The starting design was an antibody Fv, modelled against a DUF4258 domain-containing protein from Burkholderiaceae.

Starting design: VH: QVQLVQSGAEVKKPGSSVKVSCKASGGSSRYSMSGWVRQAPGQGLEWVGSVYPSDGETNYARKFQGRVTITADKSSNIAYMELTSLRFEDTAVYYCARREYGEVKNVRQPPAFSLAVWGQGTTVTVSS VL: QSALTQPPSASGSPGQSVTISCTGTYNDPGNRLIASWYQQHAGKVPKLMIFEDSIRPSGVPDRFSGSKSGNTASLTVSGLQAEDEADYYCSSKPRKKPLTVFGGGTKLTVL

Target: MTTNRDWEALIHKIAQGGGRVEFTDHAWKQMDARDISSSMAMDTLRNGRIIRPPQVNDATGETKCRMEHYCAGEEVRVVVAVTGTGANTAVVITAFTTSE

In silico complex, binder last:
Amino acid sequence: MTTNRDWEALIHKIAQGGGRVEFTDHAWKQMDARDISSSMAMDTLRNGRIIRPPQVNDATGETKCRMEHYCAGEEVRVVVAVTGTGANTAVVITAFTTSE
Amino acid sequence: QVQLVQSGAEVKKPGSSVKVSCKASGGSSRYSMSGWVRQAPGQGLEWVGSVYPSDGETNYARKFQGRVTITADKSSNIAYMELTSLRFEDTAVYYCARREYGEVKNVRQPPAFSLAVWGQGTTVTVSS
Amino acid sequence: QSALTQPPSASGSPGQSVTISCTGTYNDPGNRLIASWYQQHAGKVPKLMIFEDSIRPSGVPDRFSGSKSGNTASLTVSGLQAEDEADYYCSSKPRKKPLTVFGGGTKLTVL
Repeated sequence: MTTNRDWEALIHKIAQGGGRVEFTDHAWKQMDARDISSSMAMDTLRNGRIIRPPQVNDATGETKCRMEHYCAGEEVRVVVAVTGTGANTAVVITAFTTSE
Repeated sequence: QVQLVQSGAEVKKPGSSVKVSCKASGGSSRYSMSGWVRQAPGQGLEWVGSVYPSDGETNYARKFQGRVTITADKSSNIAYMELTSLRFEDTAVYYCARREYGEVKNVRQPPAFSLAVWGQGTTVTVSS
Repeated sequence: QSALTQPPSASGSPGQSVTISCTGTYNDPGNRLIASWYQQHAGKVPKLMIFEDSIRPSGVPDRFSGSKSGNTASLTVSGLQAEDEADYYCSSKPRKKPLTVFGGGTKLTVL
């Protein structure tokens, strides 16, 4: 039905100017602790790939996607949530790297 | 647009305490780290500390460890900085500041590791 | 004691370009200087001019530009105007900590 590439395309569109990207306070806290800049996170949302199947929460309609992208010498991963395939807002939940 | 409004000026004696408030209004309902910066007369900007409103976790500059308490009430959108055992050298303007949650309408993005929104400042004078 | 070193002053004439440097010289040896720049007019609150080395917030004129080479960040003000006379502070954070370090500030005079 909705594939990894469908979710990937939605998040790319939102992050490239087709919508709004928001960050939770938890996401900022994790990025501070891990030295992940907003540029690294946004580059991951704009150009990254979804390798793992997204997790749909049937109760809330929220779909969590893990975007992965190599940038700044590290494999950056961003967990981002959208509400349905028609979403125009993506919410960053956390970010991390493989070296951290 | 988010605005930060701080409590009024304070005159305090050495050894006392001061509590400065910072209310966010007119902006997004999102909340972010509340940072505090001070500036003594004729001096530069100095980091005091911060709080993450989601879980109340604080981080204080070593100079203020043990004398400062920073809190946030996300339901009211008010943050507080309390400095105890005041000394003459604590005379300064105290600013609250936050990063702003950003929108990606163009190449604009929310600033990491920086403070986009500043309160008007609260002058604290410590004198006998 | 700041881990970010700025010249205490800089000057230029109207229409010229001025560059203010900010060099990391502290205990953290990483090449993770991620610089922000703040402008402060006398008696006013600081204003964010540049973040993440080179990005301008909305409303900051493009005659303000930032760059970084190694452990030195630079703020360049081109087409210098009288209202650019102010104090300028760089900042960054230590690795893995939410703390902020400010440089000592640079007083920019427009001649």

All structures and outcomes here were computed predictions, not measurements. Numbering is sequential along each chain; binder residues are marked heavy or light, and all others belong to the target.

Heavy CDR3 covered the target's F23 and W28, while heavy CDR2 lay along the helix bearing D25, K29 and D32. Heavy R99 and light K93 formed salt bridges with D32 and D35, respectively, and light E52 hydrogen-bonded to S38 and S39. Each variant was compared with its parent, the best design up to that point.

With heavy E to F at position 103 and light K to H at position 93, the predicted interaction lost strength. Heavy F103 gained packing on R20 and a backbone hydrogen bond to V21, but light H93 gave up the lysine's contacts with D32 and D35. Losing a positive charge beside two acids may have outweighed the gains.

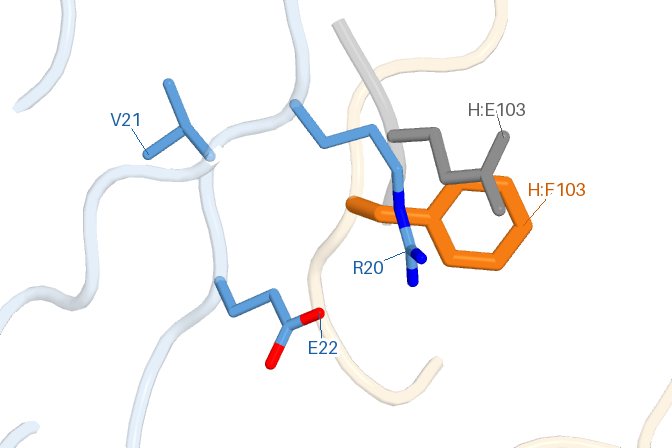
Heavy E to F at position 103 beside R20, V21 and E22, with the old side chain gray, the new one orange and target residues blue. Only one of the repeated predictions is pictured each time, with dashes for its possible hydrogen bonds; the text counts only contacts that most of the models share.

After heavy Y to D at position 52 and heavy A to I at position 112, the binder was predicted to bind far more loosely. No reliable pose emerged. The aspartate plausibly put a repelling charge near D25 and D32, and the isoleucine may have crowded the alanine's place against W28, S37 and S38.

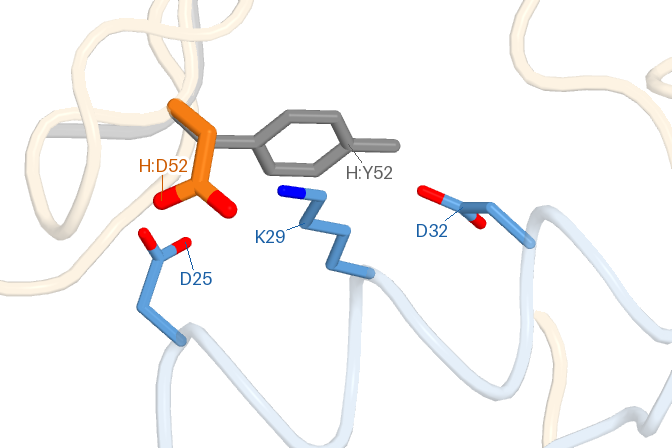
Heavy Y to D at position 52, overlaid on the parent's pose with D25, K29 and D32.

With heavy P to F at position 53 and heavy R to I at position 99, the modelled grip loosened sharply. Arginine had both packed on W28 and paired with D32; isoleucine, shorter and uncharged, only grazed W28. Heavy F53 lost the proline's contact with D25, and heavy Y52 lost its hydrogen bond to D32.

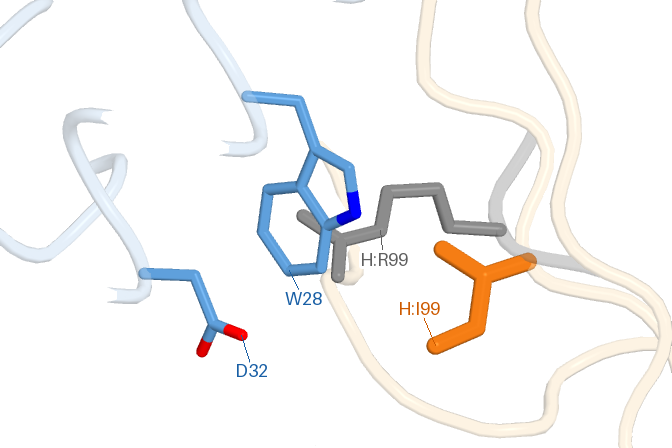
Heavy R to I at position 99, with W28 and D32.

For heavy R to F at position 30 with heavy P to I at position 53, the prediction was looser binding. The arginine's salt bridge to E22 and the proline's packing on D25 both disappeared, and neither hydrophobic replacement found a lasting partner.

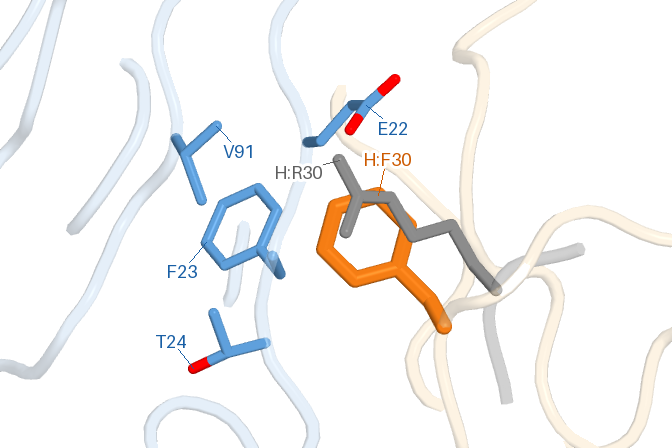
Heavy R to F at position 30, with E22, F23, T24 and V91.

The variant with heavy Y to F at position 52 and heavy E to P at position 57 made a much weaker predicted interaction. Its pose was uncertain. Phenylalanine lacked the hydroxyl for bonding to D32, and proline could not replace the glutamate's salt bridge to K29, so either loss could have mattered.

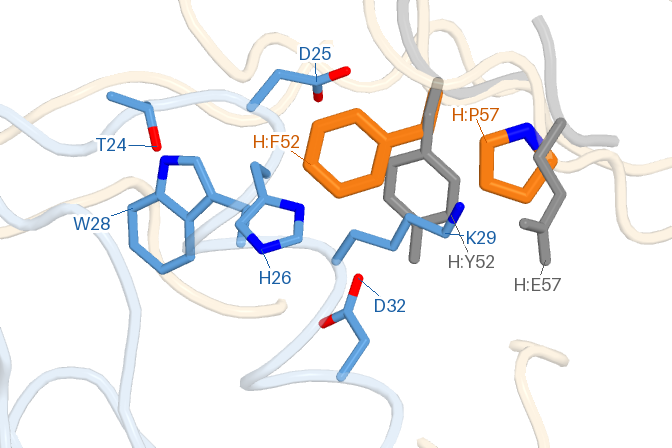
Heavy Y to F at position 52 and heavy E to P at position 57, overlaid on the parent's pose near D25, K29 and D32.

After heavy P to Q at position 53 and heavy V to F at position 104, looser binding was expected. Glutamine only brushed D25, and phenylalanine made no stable contact. All three replacements of heavy P53 had lost packing on D25, suggesting that the rigid proline helped seat this loop, though none was tested alone.

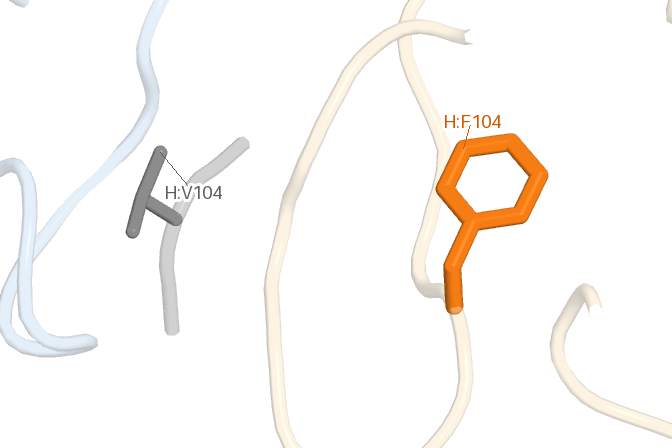
Heavy V to F at position 104, with the parent overlaid on the variant's pose and no target residue near enough to draw.

With heavy P to V at position 111 and light K to G at position 96, the computed grip tightened. Local contacts did not explain it: heavy V111 still only skimmed W28, and light G96 kept the backbone hydrogen bond to D35. Elsewhere, heavy S32 gained packing on W28 and heavy V107 on Q16, perhaps because the loops resettled. This variant became the parent.

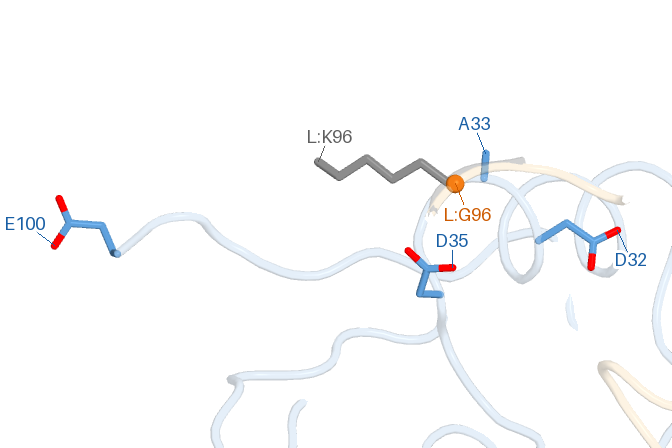
Light K to G at position 96, with D32, A33 and D35.

Heavy Y to A at position 101 with light E to D at position 52 gave a looser predicted binder than the new parent. Alanine lost the ring's packing on E22, F23 and W28 and a hydrogen bond to the F23 backbone. Aspartate kept its bonds to S39 but not S38, suggesting that reach mattered there as well as charge.

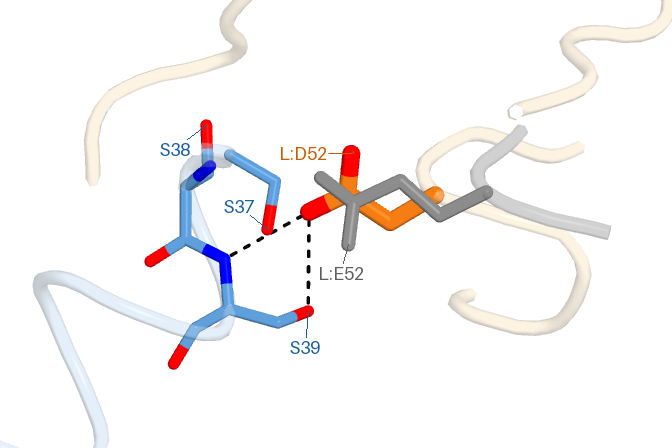
Light E to D at position 52, with S37, S38 and S39.

With heavy D to F at position 55 and light P to S at position 98, the modelled interaction weakened. Phenylalanine traded a salt bridge to K29 for packing on D25 and H26, while serine lost most of the proline's contact with D32. Aromatic packing may have been a poor substitute for a charge pair on this polar helix.

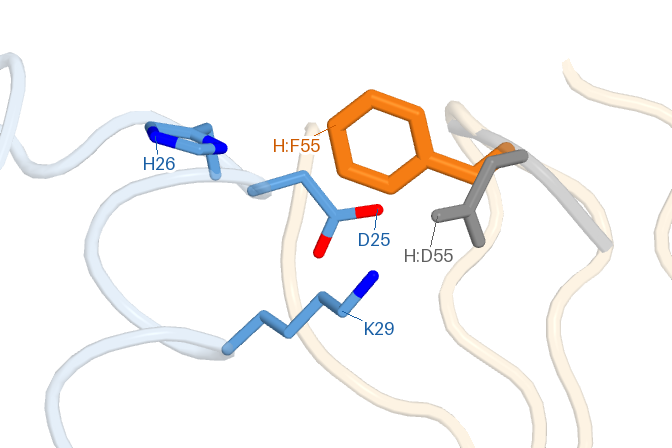
Heavy D to F at position 55, with D25, H26 and K29.

After heavy Y to G at position 31 and light P to L at position 57, the binder was predicted to bind more tightly. The tyrosine had only grazed D25 and W28, whereas glycine hydrogen-bonded to D25 through its backbone, perhaps able to approach once the ring was gone. Heavy R99 added packing on D32, and heavy Y101 a hydrogen bond to E22. Light position 57 had no stable contact before or after, but an indirect contribution remained possible. Both mutations were carried forward.

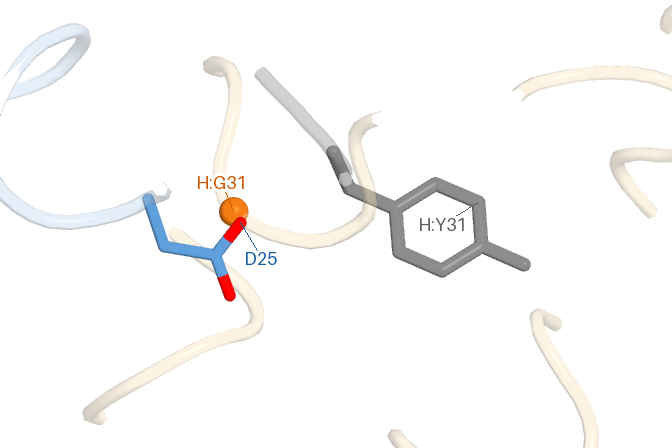
Heavy Y to G at position 31, with D25.

With heavy R to D at position 108 and light P to K at position 94, the predicted grip loosened greatly. Despite their like charges, the arginine had packed on R20, while bonding to the V21 backbone and pairing with E22. Aspartate lost all of this and was possibly repelled by E22. Light position 94 stayed at the fringe of D35.

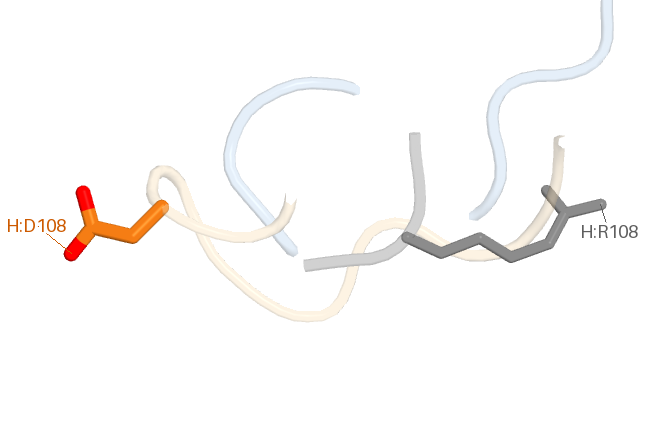
Heavy R to D at position 108, with the parent overlaid on the variant's pose and no target residue near enough to draw.

For heavy S to F at position 29 with light G to K at position 96, predicted binding was about level with the parent, which was kept. Heavy F29 found no lasting contact. The restored lysine made the same backbone bond to D35 as glycine, suggesting that the side chain there mattered little.

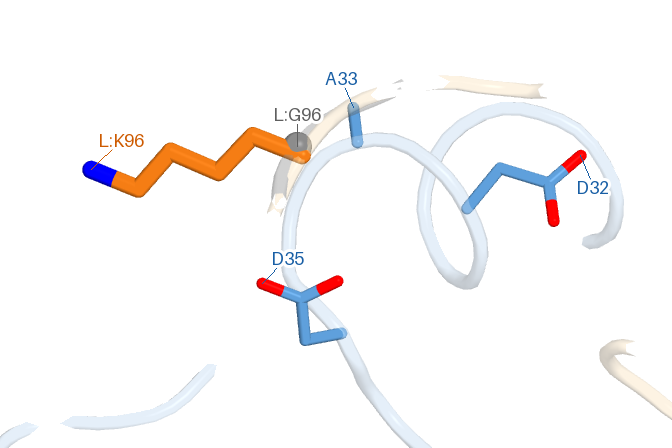
Light G to K at position 96, with D32, A33 and D35.

With heavy D to Q at position 55 and heavy Y to S at position 101, the computed interaction lost much of its strength. Neutral glutamine gave up the salt bridge to K29. Serine offered a hydroxyl but was apparently too short to reproduce the tyrosine's bonds to E22 and F23 or its packing on W28.

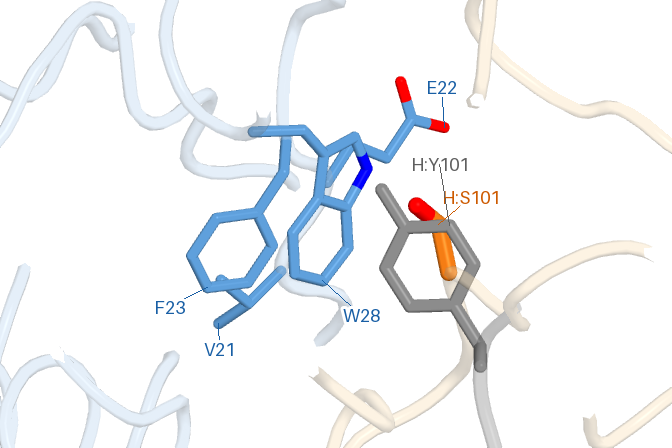
Heavy Y to S at position 101, with V21, E22, F23 and W28.

After heavy R to K at position 30 and heavy Y to Q at position 101, the binder was expected to hold more loosely. Heavy R30 had only a glancing contact with D25 to lose. Glutamine reached the V21 backbone but dropped the tyrosine's contacts with E22, F23 and W28, again pointing to the value of the ring.

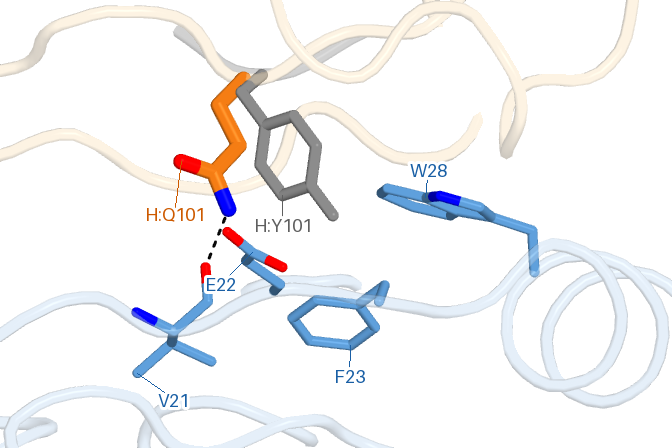
Heavy Y to Q at position 101, with V21, E22, F23 and W28.

With heavy G to H at position 31 and light K to A at position 93, the modelled grip loosened. Histidine, like the original tyrosine, lacked the backbone bond to D25, consistent with bulk hindering a close approach. Alanine lost the lysine's hold on D32 and D35.

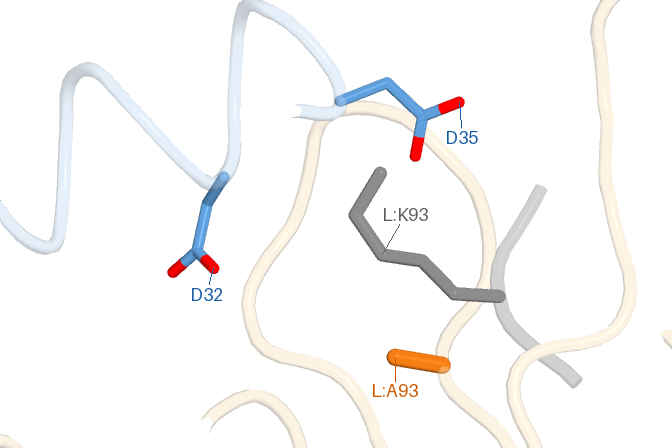
Light K to A at position 93, with D32 and D35.

Light E to Y at position 52 with light K to R at position 93 gave far looser predicted binding. The binder could not be placed reliably. Tyrosine probably could not reproduce the carboxylate's bonds to S38 and S39, and arginine, though still positive, may have fitted differently beside D32 and D35.

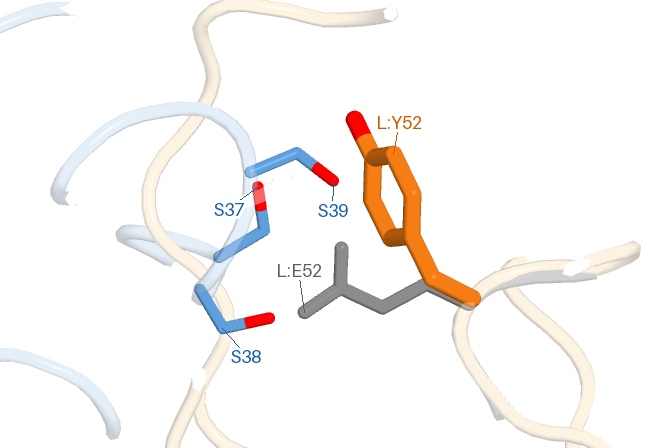
Light E to Y at position 52, overlaid on the parent's pose with S37, S38 and S39.

With heavy G to P at position 31 and heavy Y to H at position 52, the predicted interaction became much weaker. There was no dependable pose to interpret. Proline, lacking an amide hydrogen, may have broken the backbone bond to D25, and histidine may have fallen short of D32.

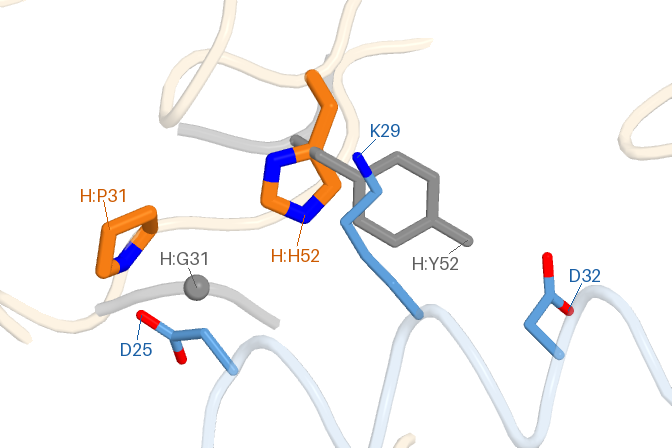
Heavy Y to H at position 52 and heavy G to P at position 31, with D25, K29 and D32.

The best design carried heavy Y to G at position 31, heavy P to V at position 111, light P to L at position 57 and light K to G at position 96. Its interface was modelled with confidence, and its predicted binding was far better than at the start.

Final design: VH: QVQLVQSGAEVKKPGSSVKVSCKASGGSSRGSMSGWVRQAPGQGLEWVGSVYPSDGETNYARKFQGRVTITADKSSNIAYMELTSLRFEDTAVYYCARREYGEVKNVRQPVAFSLAVWGQGTTVTVSS VL: QSALTQPPSASGSPGQSVTISCTGTYNDPGNRLIASWYQQHAGKVPKLMIFEDSIRLSGVPDRFSGSKSGNTASLTVSGLQAEDEADYYCSSKPRGKPLTVFGGGTKLTVL

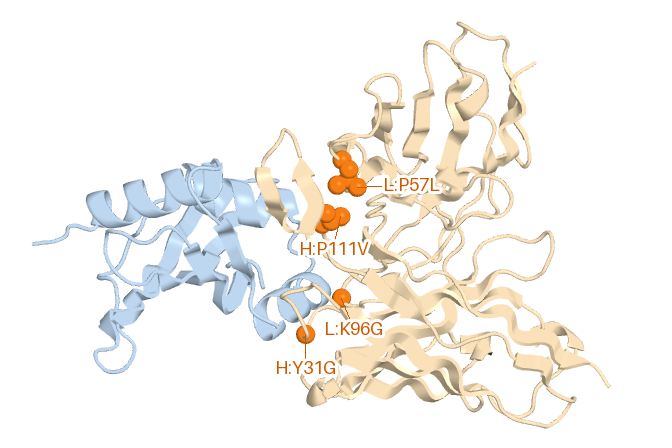
The whole final complex, with the target pale blue, the binder pale orange and side chains that differ from the start as orange spheres.

Because mutations came in pairs, preferences at single positions remained inferences. The predictions favored covering the target's W28 with heavy Y101, R99 and P110, and surrounding that patch with complementary charges: heavy D55 and E57 for K29, heavy R99 for D32, heavy R108 for E22 and light K93 for D35. They also favored hydrogen-bonding side chains with enough reach, namely tyrosine at heavy positions 52 and 101 and glutamate at light position 52, along with compact heavy G31 and P53 beside D25. They argued against shortening those tyrosines or that glutamate, reversing a paired charge, or trading a salt bridge for hydrophobic bulk.